The target is a SpoIIAA-like protein from Hyphomicrobiales.

Target sequence: MPLHIDIDHDQRLVRTTASGLIFLKDVLDYLDTVATRDVMAYAKLFDATRAEFSLSDDDMMVLGARVSAYAEMDPRGPIALIVASDTAEDLGRRYANLGGAARPLKIFRKIDDGWKWLQAEAKS

Starting nanobody, numbered sequentially along the chain: DVQLVESGGGLVQPGGSLRLSCAASGRTTSRYAMGWFRQAPGKAREFVVAISYNGRTKDAVSLEGRFTISRDNAKNTVYLQINSLRPEDTAVYYCASIVWGWGEIYSDEDFYVYWGQGTLVTVSS

In silico complex, binder last:
Amino acid sequence: MPLHIDIDHDQRLVRTTASGLIFLKDVLDYLDTVATRDVMAYAKLFDATRAEFSLSDDDMMVLGARVSAYAEMDPRGPIALIVASDTAEDLGRRYANLGGAARPLKIFRKIDDGWKWLQAEAKS
Amino acid sequence: DVQLVESGGGLVQPGGSLRLSCAASGRTTSRYAMGWFRQAPGKAREFVVAISYNGRTKDAVSLEGRFTISRDNAKNTVYLQINSLRPEDTAVYYCASIVWGWGEIYSDEDFYVYWGQGTLVTVSS
């Protein structure tokens, strides 16, 4: 499985590790899992440092439509996205702007910086 | 919100021992990693010891094992046992908590979200 999703209901935390080549279906399945498992409000750390994303402009439009469909499901918890490349960072920034959702999402190169940010978001 | 209140500070002699308490309100300490930091006059705040939500502990190597953290979940309280007290241990001691860490213990104070107001420990001959 290119995405491993670990849900901690006690801490209200979703931790996801992506590895290998990631396609549109994998990202849609992740989004649908978060929604159907009723954890959209949880804090999320998404470790994509071992992943390469294969997403076309058309794929990004499909993602935007799915994100918009879920945007009415409040509350939406913060997302820390950890990346290892400029390409992954650019895709993450495009993803962050999808659907006009006002959810906190921030991109990091180091996993510990992502954890620090999530701690600060818990206080807000 | 979580409120943390430290107690047990005071004046002690070198070589003595002291136990500090940190009572938490609002949420149980069993769901948070908890740590102790200290700040001596004119110095930066420094890590002392922490306990993860699953009970693992980590202390600052420079303190040579003289500082031990423990937790009593029934009382929603963590403790700091300080042994073989030295004058350089004089400081304000702070209890602090993180929210997420997936069992990790962090010595960097920037991970800690909730802080008590501190309790003063003075070690003098």

All structures and outcomes here are model predictions, and none has been checked by experiment.

The first mutant carries Y53R in CDR2 and G101D in CDR3. The starting nanobody has no reliable modelled position on the target, so neither old residue has known contacts. After these substitutions, the binder is predicted to bind tighter. R53 forms a salt bridge with target D8 and rests against Q11, while the backbone of D101 hydrogen-bonds to that same glutamine. A positive side chain plausibly suits this acidic patch, although the credit cannot be divided between the substitutions. This mutant becomes the template, the design on which further changes are made.

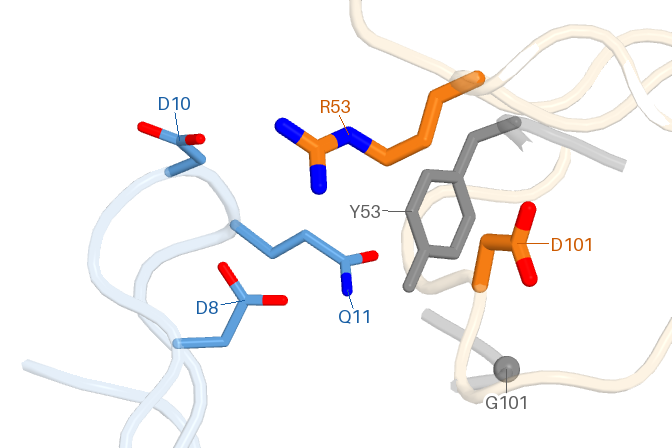
Y53R and G101D near target D8, D10 and Q11, with old side chains in gray, new ones in orange and target residues in blue. Each close-up shows one of several predicted models, with close polar atoms joined by dashes; some don't hold up in repeat predictions, and the text doesn't count them.

Next come R53K and, in CDR3, D110Y and F111L. In the template, R53 pairs with target D8, D110 lies against target K116, and F111 covers D112, W115 and K116 on a target helix. If tested, this mutant should come out far behind the template. The model can no longer place it with confidence. Losing both an aromatic ring and a negative charge beside K116 could weaken the hold on the helix, but the change at 53 may also contribute.

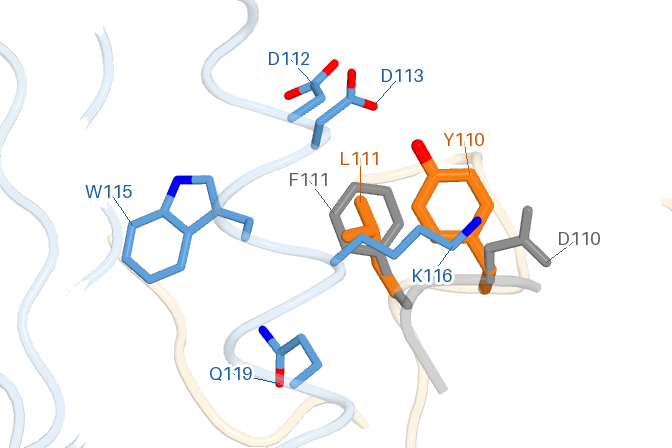
F111L and D110Y beside target D112, W115 and K116.

W100S changes a single CDR3 residue. The tryptophan lies among target Q11, L13, A43, L118, Q119 and A122, where strands meet the helix. Its side chain hydrogen-bonds to the backbone of Q11, and its own backbone to Q119. In the W100S variant, the predicted bond with the target is much weaker than in the template, and no dependable pose remains. Serine is small and polar, so it probably leaves this largely hydrophobic pocket empty.

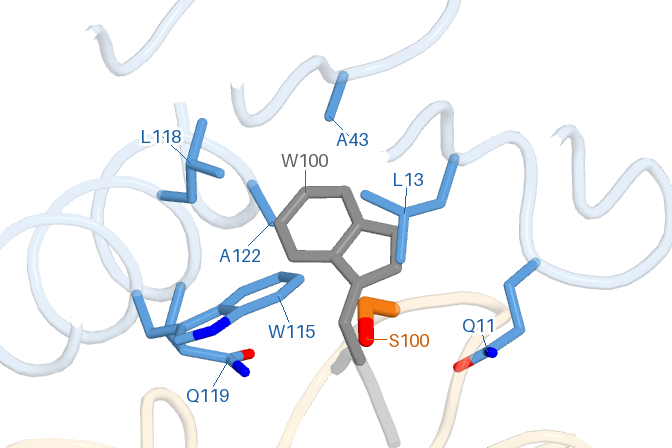
W100S laid onto the template's pose, among target Q11, L13, A43, L118, Q119 and A122.

W100H is paired with W102D. W100 occupies the pocket, while its CDR3 neighbour W102 spreads over target D6, L13, R15 and W115. For this binder, the pair is predicted to hinder binding severely, leaving its placement uncertain. Histidine offers a smaller, more polar ring, and aspartate puts a charge where a broad nonpolar surface had been. Either could account for the loss.

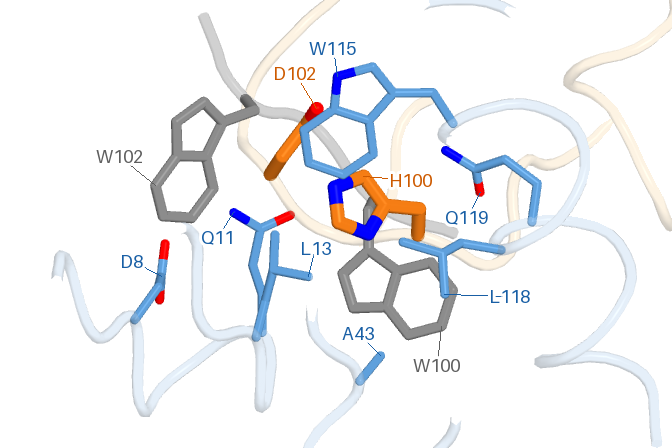
W100H and W102D laid onto the template's pose, near target Q11, L13, A43 and W115.

Now R53K is made alone, at the arginine that contacts target D8 and Q11. After this substitution, the binder is predicted to bind more loosely, and its pose becomes unreliable. Lysine keeps the charge, so arginine's longer reach or flat, hydrogen-bonding tip may matter. The drop is smaller than when D110Y and F111L accompanied it, suggesting that those two together carry a cost of their own.

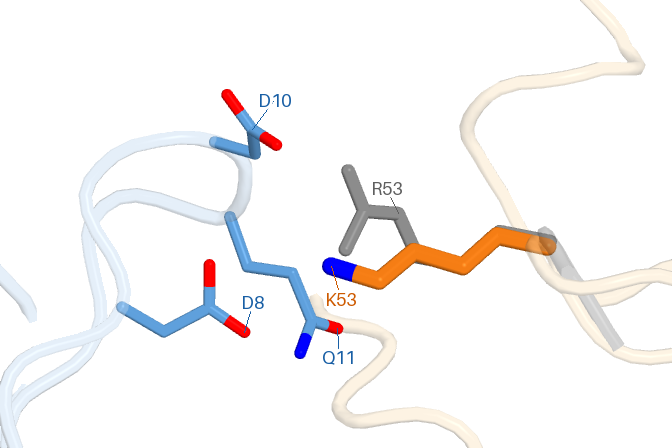
R53K laid onto the template's pose, beside target D8, D10 and Q11.

The next mutant combines D101G with W102R. The backbone of D101 bonds to target Q11, and W102 covers the patch around target L13, R15 and W115. If tested, this combination should fall far behind the template. It yields no trustworthy pose. Glycine may make the loop floppier, while arginine would bring a positive charge close to target R15 and remove an aromatic contact. The two effects are not separated here.

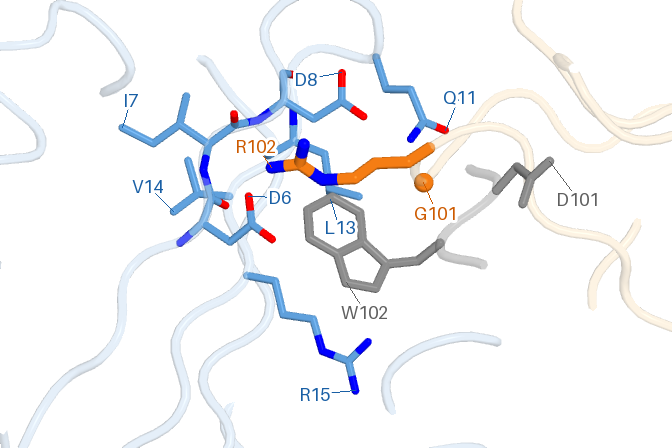
D101G and W102R laid onto the template's pose, near target D6, Q11, L13 and R15.

R31Y in CDR1 comes with I98T in CDR3. R31 only grazes target D10, and I98 rests on target Q119. In this variant, the bond with the target is predicted to be weaker than in the template, with no settled pose. The modest original contacts explain little, though losing a positive charge near D10 or some nonpolar bulk at 98 might contribute.

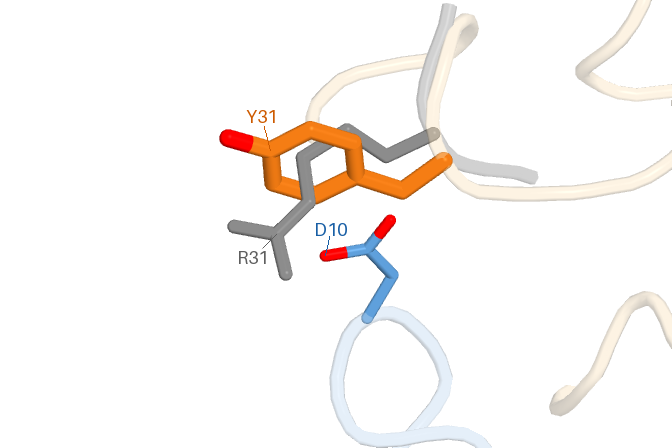
R31Y laid onto the template's pose, next to target D10.

I98A and W100H alter the residue lying against target Q119 and the one filling the pocket beside it. For this binder, the two are expected to hinder binding greatly, and the model finds no convincing arrangement. Both side chains shrink, presumably leaving gaps along the helix. Histidine at 100 has now appeared in two poor mutants, which casts suspicion on it without isolating its effect.

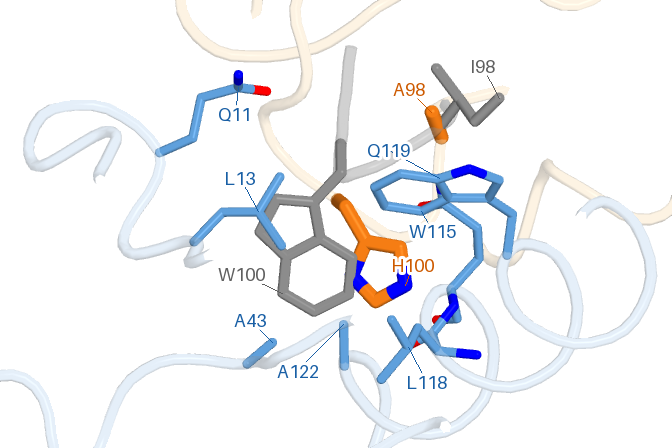
I98A and W100H laid onto the template's pose, near target L13, A43, L118, Q119 and A122.

Consider R31K with F111W. R31 is at the fringe of the site near target D10, whereas F111 sits on target D112, W115 and K116. After these substitutions, the binder is expected to bind far more loosely, and it cannot be placed reliably. Each keeps its chemical class, so shape may be the issue. Tryptophan's double ring could be too wide for this spot on the helix, although the lysine cannot be ruled out.

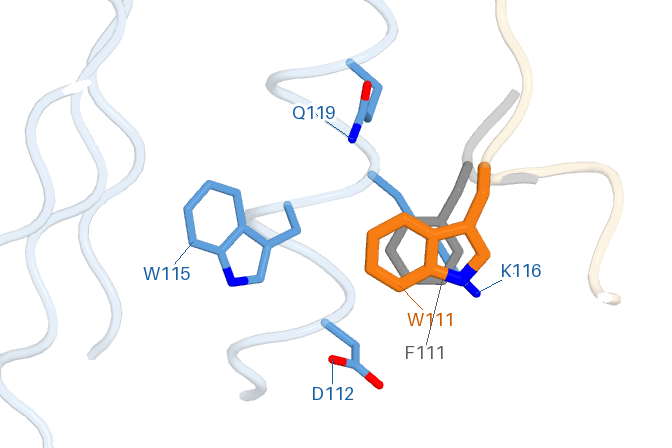
F111W beside target D112, W115, K116 and Q119.

The following mutant carries R53N, I98V and, also in CDR3, Y106F. R53 pairs with target D8, I98 meets Q119, and Y106 just brushes D112 and W115. If tested, it should come out behind the template. Its position on the target is unresolved. Asparagine has neither arginine's charge nor its reach, which fits the lysine result, but the trimming at 98 and 106 could also play a part.

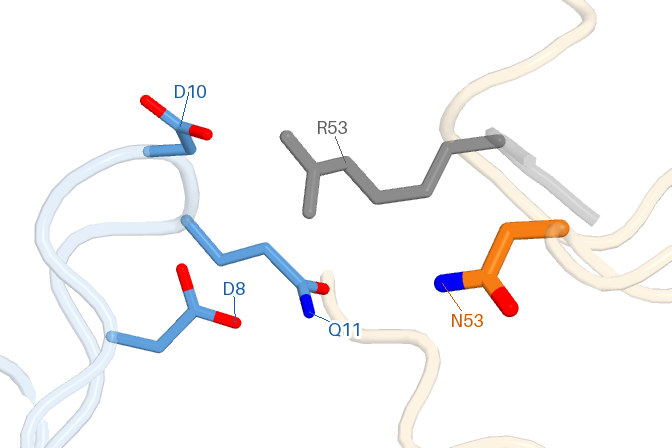
R53N near target D8, D10 and Q11.

V99L, Y106G and D108F all fall in CDR3. V99 touches target A122 and bonds through its backbone to Q119, Y106 skims the helix, and D108 forms a salt bridge with target K116. In this variant, the computed bond with the target is much weaker than in the template, and no firm pose emerges. Phenylalanine cannot keep the salt bridge, leucine may crowd A122, and glycine may loosen the loop. Any of these could be responsible.

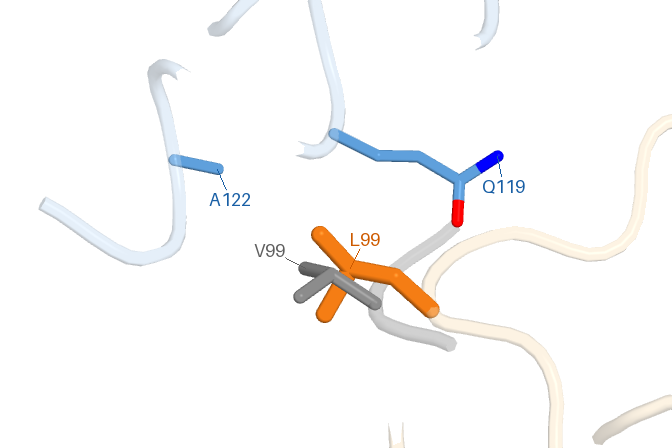
V99L beside target Q119 and A122.

D108E, D110T and F111N change the group of binder residues around target K116: its salt-bridge partner, a second acid and the ring that also covers D112 and W115. For this binder, the trio is predicted to hinder binding badly, leaving no credible pose. Glutamate preserves the charge at 108, so losing the ring at 111 or the acid at 110 seems the likelier cause, though none is tested alone.

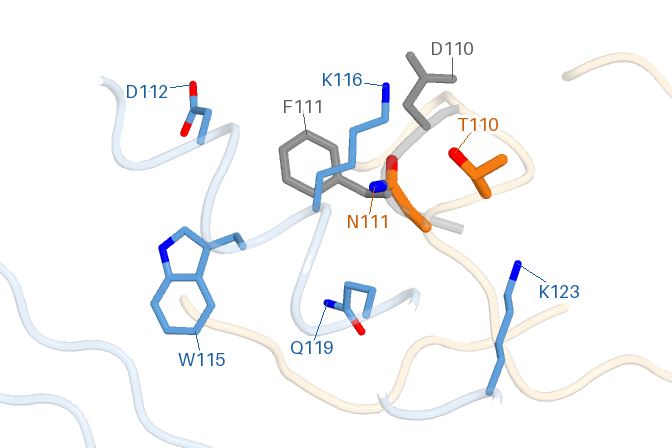
F111N and D110T near target D112, W115 and K116.

W100Y returns to the tryptophan that fills the pocket and hydrogen-bonds to the backbone of target Q11. After this substitution, the binder is predicted to bind much tighter. Y100 keeps the contacts with target L13, A43, L118, Q119 and A122, along with the backbone bond to Q119. It gives up Q11 and gains W115. The tryptophan's side-chain hydrogen bond therefore looks dispensable. Taken with serine and histidine, this suggests that the pocket needs a sizeable, mostly nonpolar ring, and that tyrosine's shape fits better than tryptophan's. This mutant is the new template.

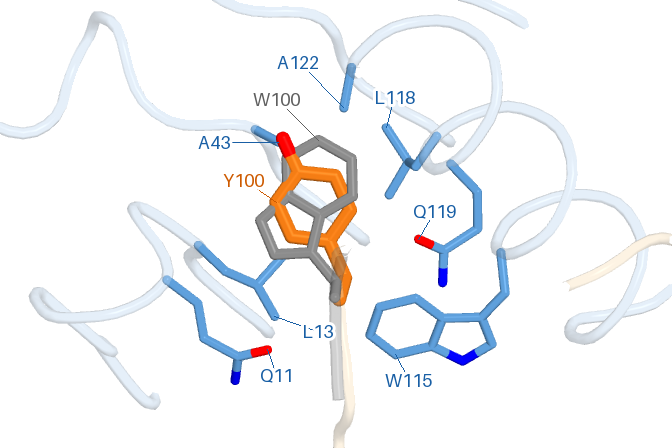
W100Y among target L13, A43, W115, L118, Q119 and A122.

N54D in CDR2 is combined with D101S. N54 has no persistent contact with the target, and D101 bonds through its backbone to target Q11. If tested, this mutant should come out about level with the template. D54 still makes no lasting contact, and S101 keeps the bond to Q11. Because that bond uses the main chain, it probably does not need an acidic side chain. The template stays as it is.

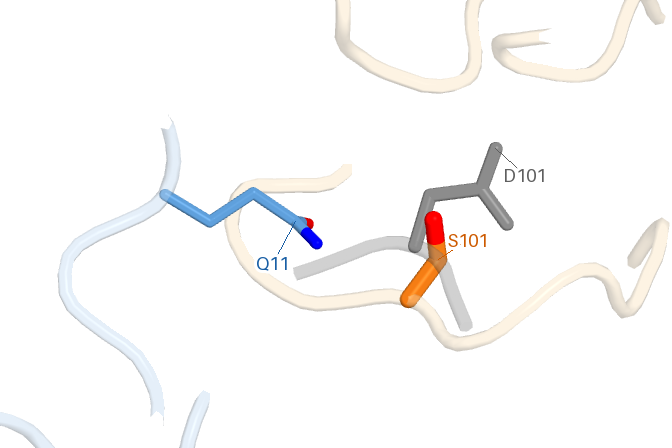
D101S next to target Q11.

Three CDR3 substitutions come next: I98Y, D110E and Y114F. In the current template, I98 only lightly meets target Q119, D110 rests against K116, and Y114 against K123. In this variant, the predicted bond with the target is about as strong as in the template. Y98 lies more fully on Q119, E110 adds a salt bridge with K116, and F114 keeps the contact with K123. The added contacts bring no net gain, perhaps because exposed salt bridges compete with water. These substitutions are not kept.

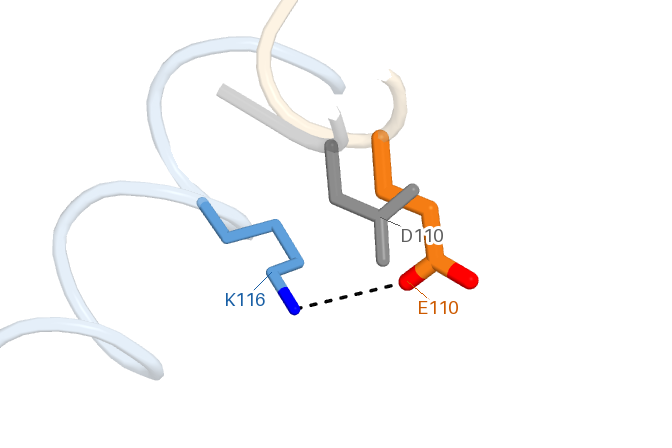
D110E beside target K116.

V99A is paired with F111Y. V99 contacts target Q119 and A122, and F111 covers D112, W115 and K116. For this binder, the pair is predicted to be roughly binding-neutral. A99 keeps the backbone bond to Q119 but loses A122. Y111 stays on K116 and trades its packing against D112 and W115 for a hydrogen bond to the D112 backbone. Elsewhere, binder Y32 comes to rest on target Q11, while R53 lets go of D8 and Q11. Gains and losses may cancel, and the D8 salt bridge does not appear essential here. The template is unchanged.

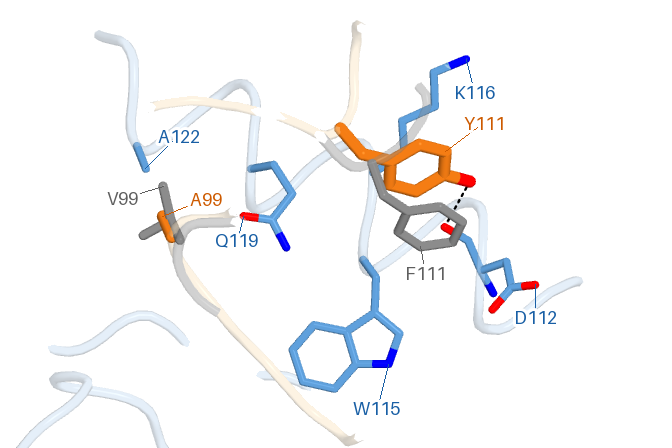
V99A and F111Y along target D112, W115, K116, Q119 and A122.

Another mutant combines Y32L in CDR1 with I98L and Y106V. In the template, Y32 has no regular target contact, I98 scarcely reaches target Q119, and Y106 brushes D112 and W115. After these substitutions, the binder is expected to bind much tighter. L98 settles against Q119, while L32 and V106 make no sustained contact. The contacts alone do not explain so large a gain, since Y98 also reached Q119 in a neutral mutant. Replacing two bulky tyrosines may let the loops sit better, but no single substitution can be credited. All three are kept.

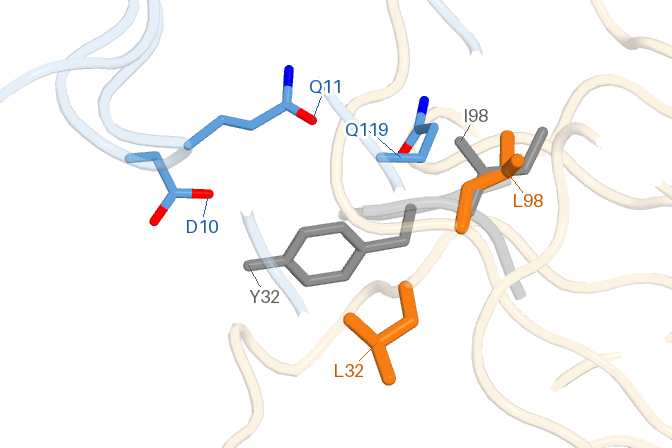
I98L and Y32L, with target D10, Q11 and Q119.

This last mutant is the best design overall. It carries Y32L, Y53R, I98L, W100Y, G101D and Y106V, has a confidently modelled interface, and is predicted to bind far better than the starting nanobody.

Final sequence: DVQLVESGGGLVQPGGSLRLSCAASGRTTSRLAMGWFRQAPGKAREFVVAISRNGRTKDAVSLEGRFTISRDNAKNTVYLQINSLRPEDTAVYYCASLVYDWGEIVSDEDFYVYWGQGTLVTVSS

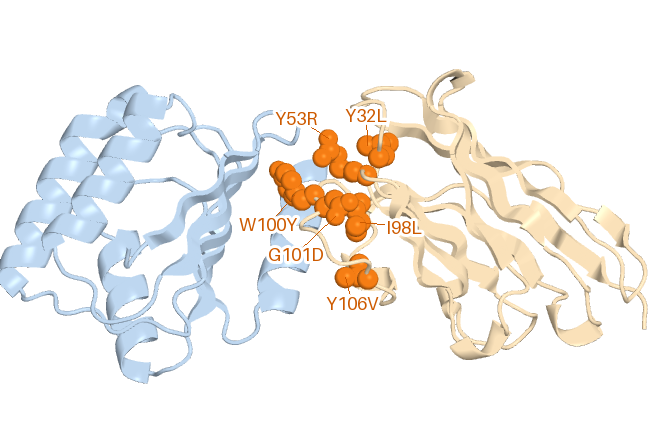
The final complex, with the target in pale blue, the binder in pale orange and the side chains that differ from the start as orange spheres.

The predictions favor a binder whose CDR3 lies along the target helix from D112 to K123 and reaches onto the neighbouring strands. The clearest preference is for tyrosine at binder position 100, in the pocket formed by target L13, A43, W115, L118, Q119 and A122. Arginine is preferred at binder position 53, facing the acidic patch beside target Q11. In the final design its salt-bridge partner is D10 rather than D8.

The other preferences rest on combined substitutions and are less certain. They point to tryptophan at binder position 102 against target R15 and W115, phenylalanine or tyrosine at 111, and acids at 108 and 110 around target K116. Leucine suits 98, and the best design has aliphatic residues at 32 and 106. Binder positions 99 and 101 bond through their backbones and tolerate alanine and serine, respectively, while V113 and an aromatic ring at 114 extend the interface to target K123.

The predictions argue against a small or strongly polar residue at binder position 100 and against shortening the arginine at 53, even to lysine. More tentatively, they disfavor a charged residue at 102, a ring at 111 that is enlarged or removed, and the loss of the acids facing target K116.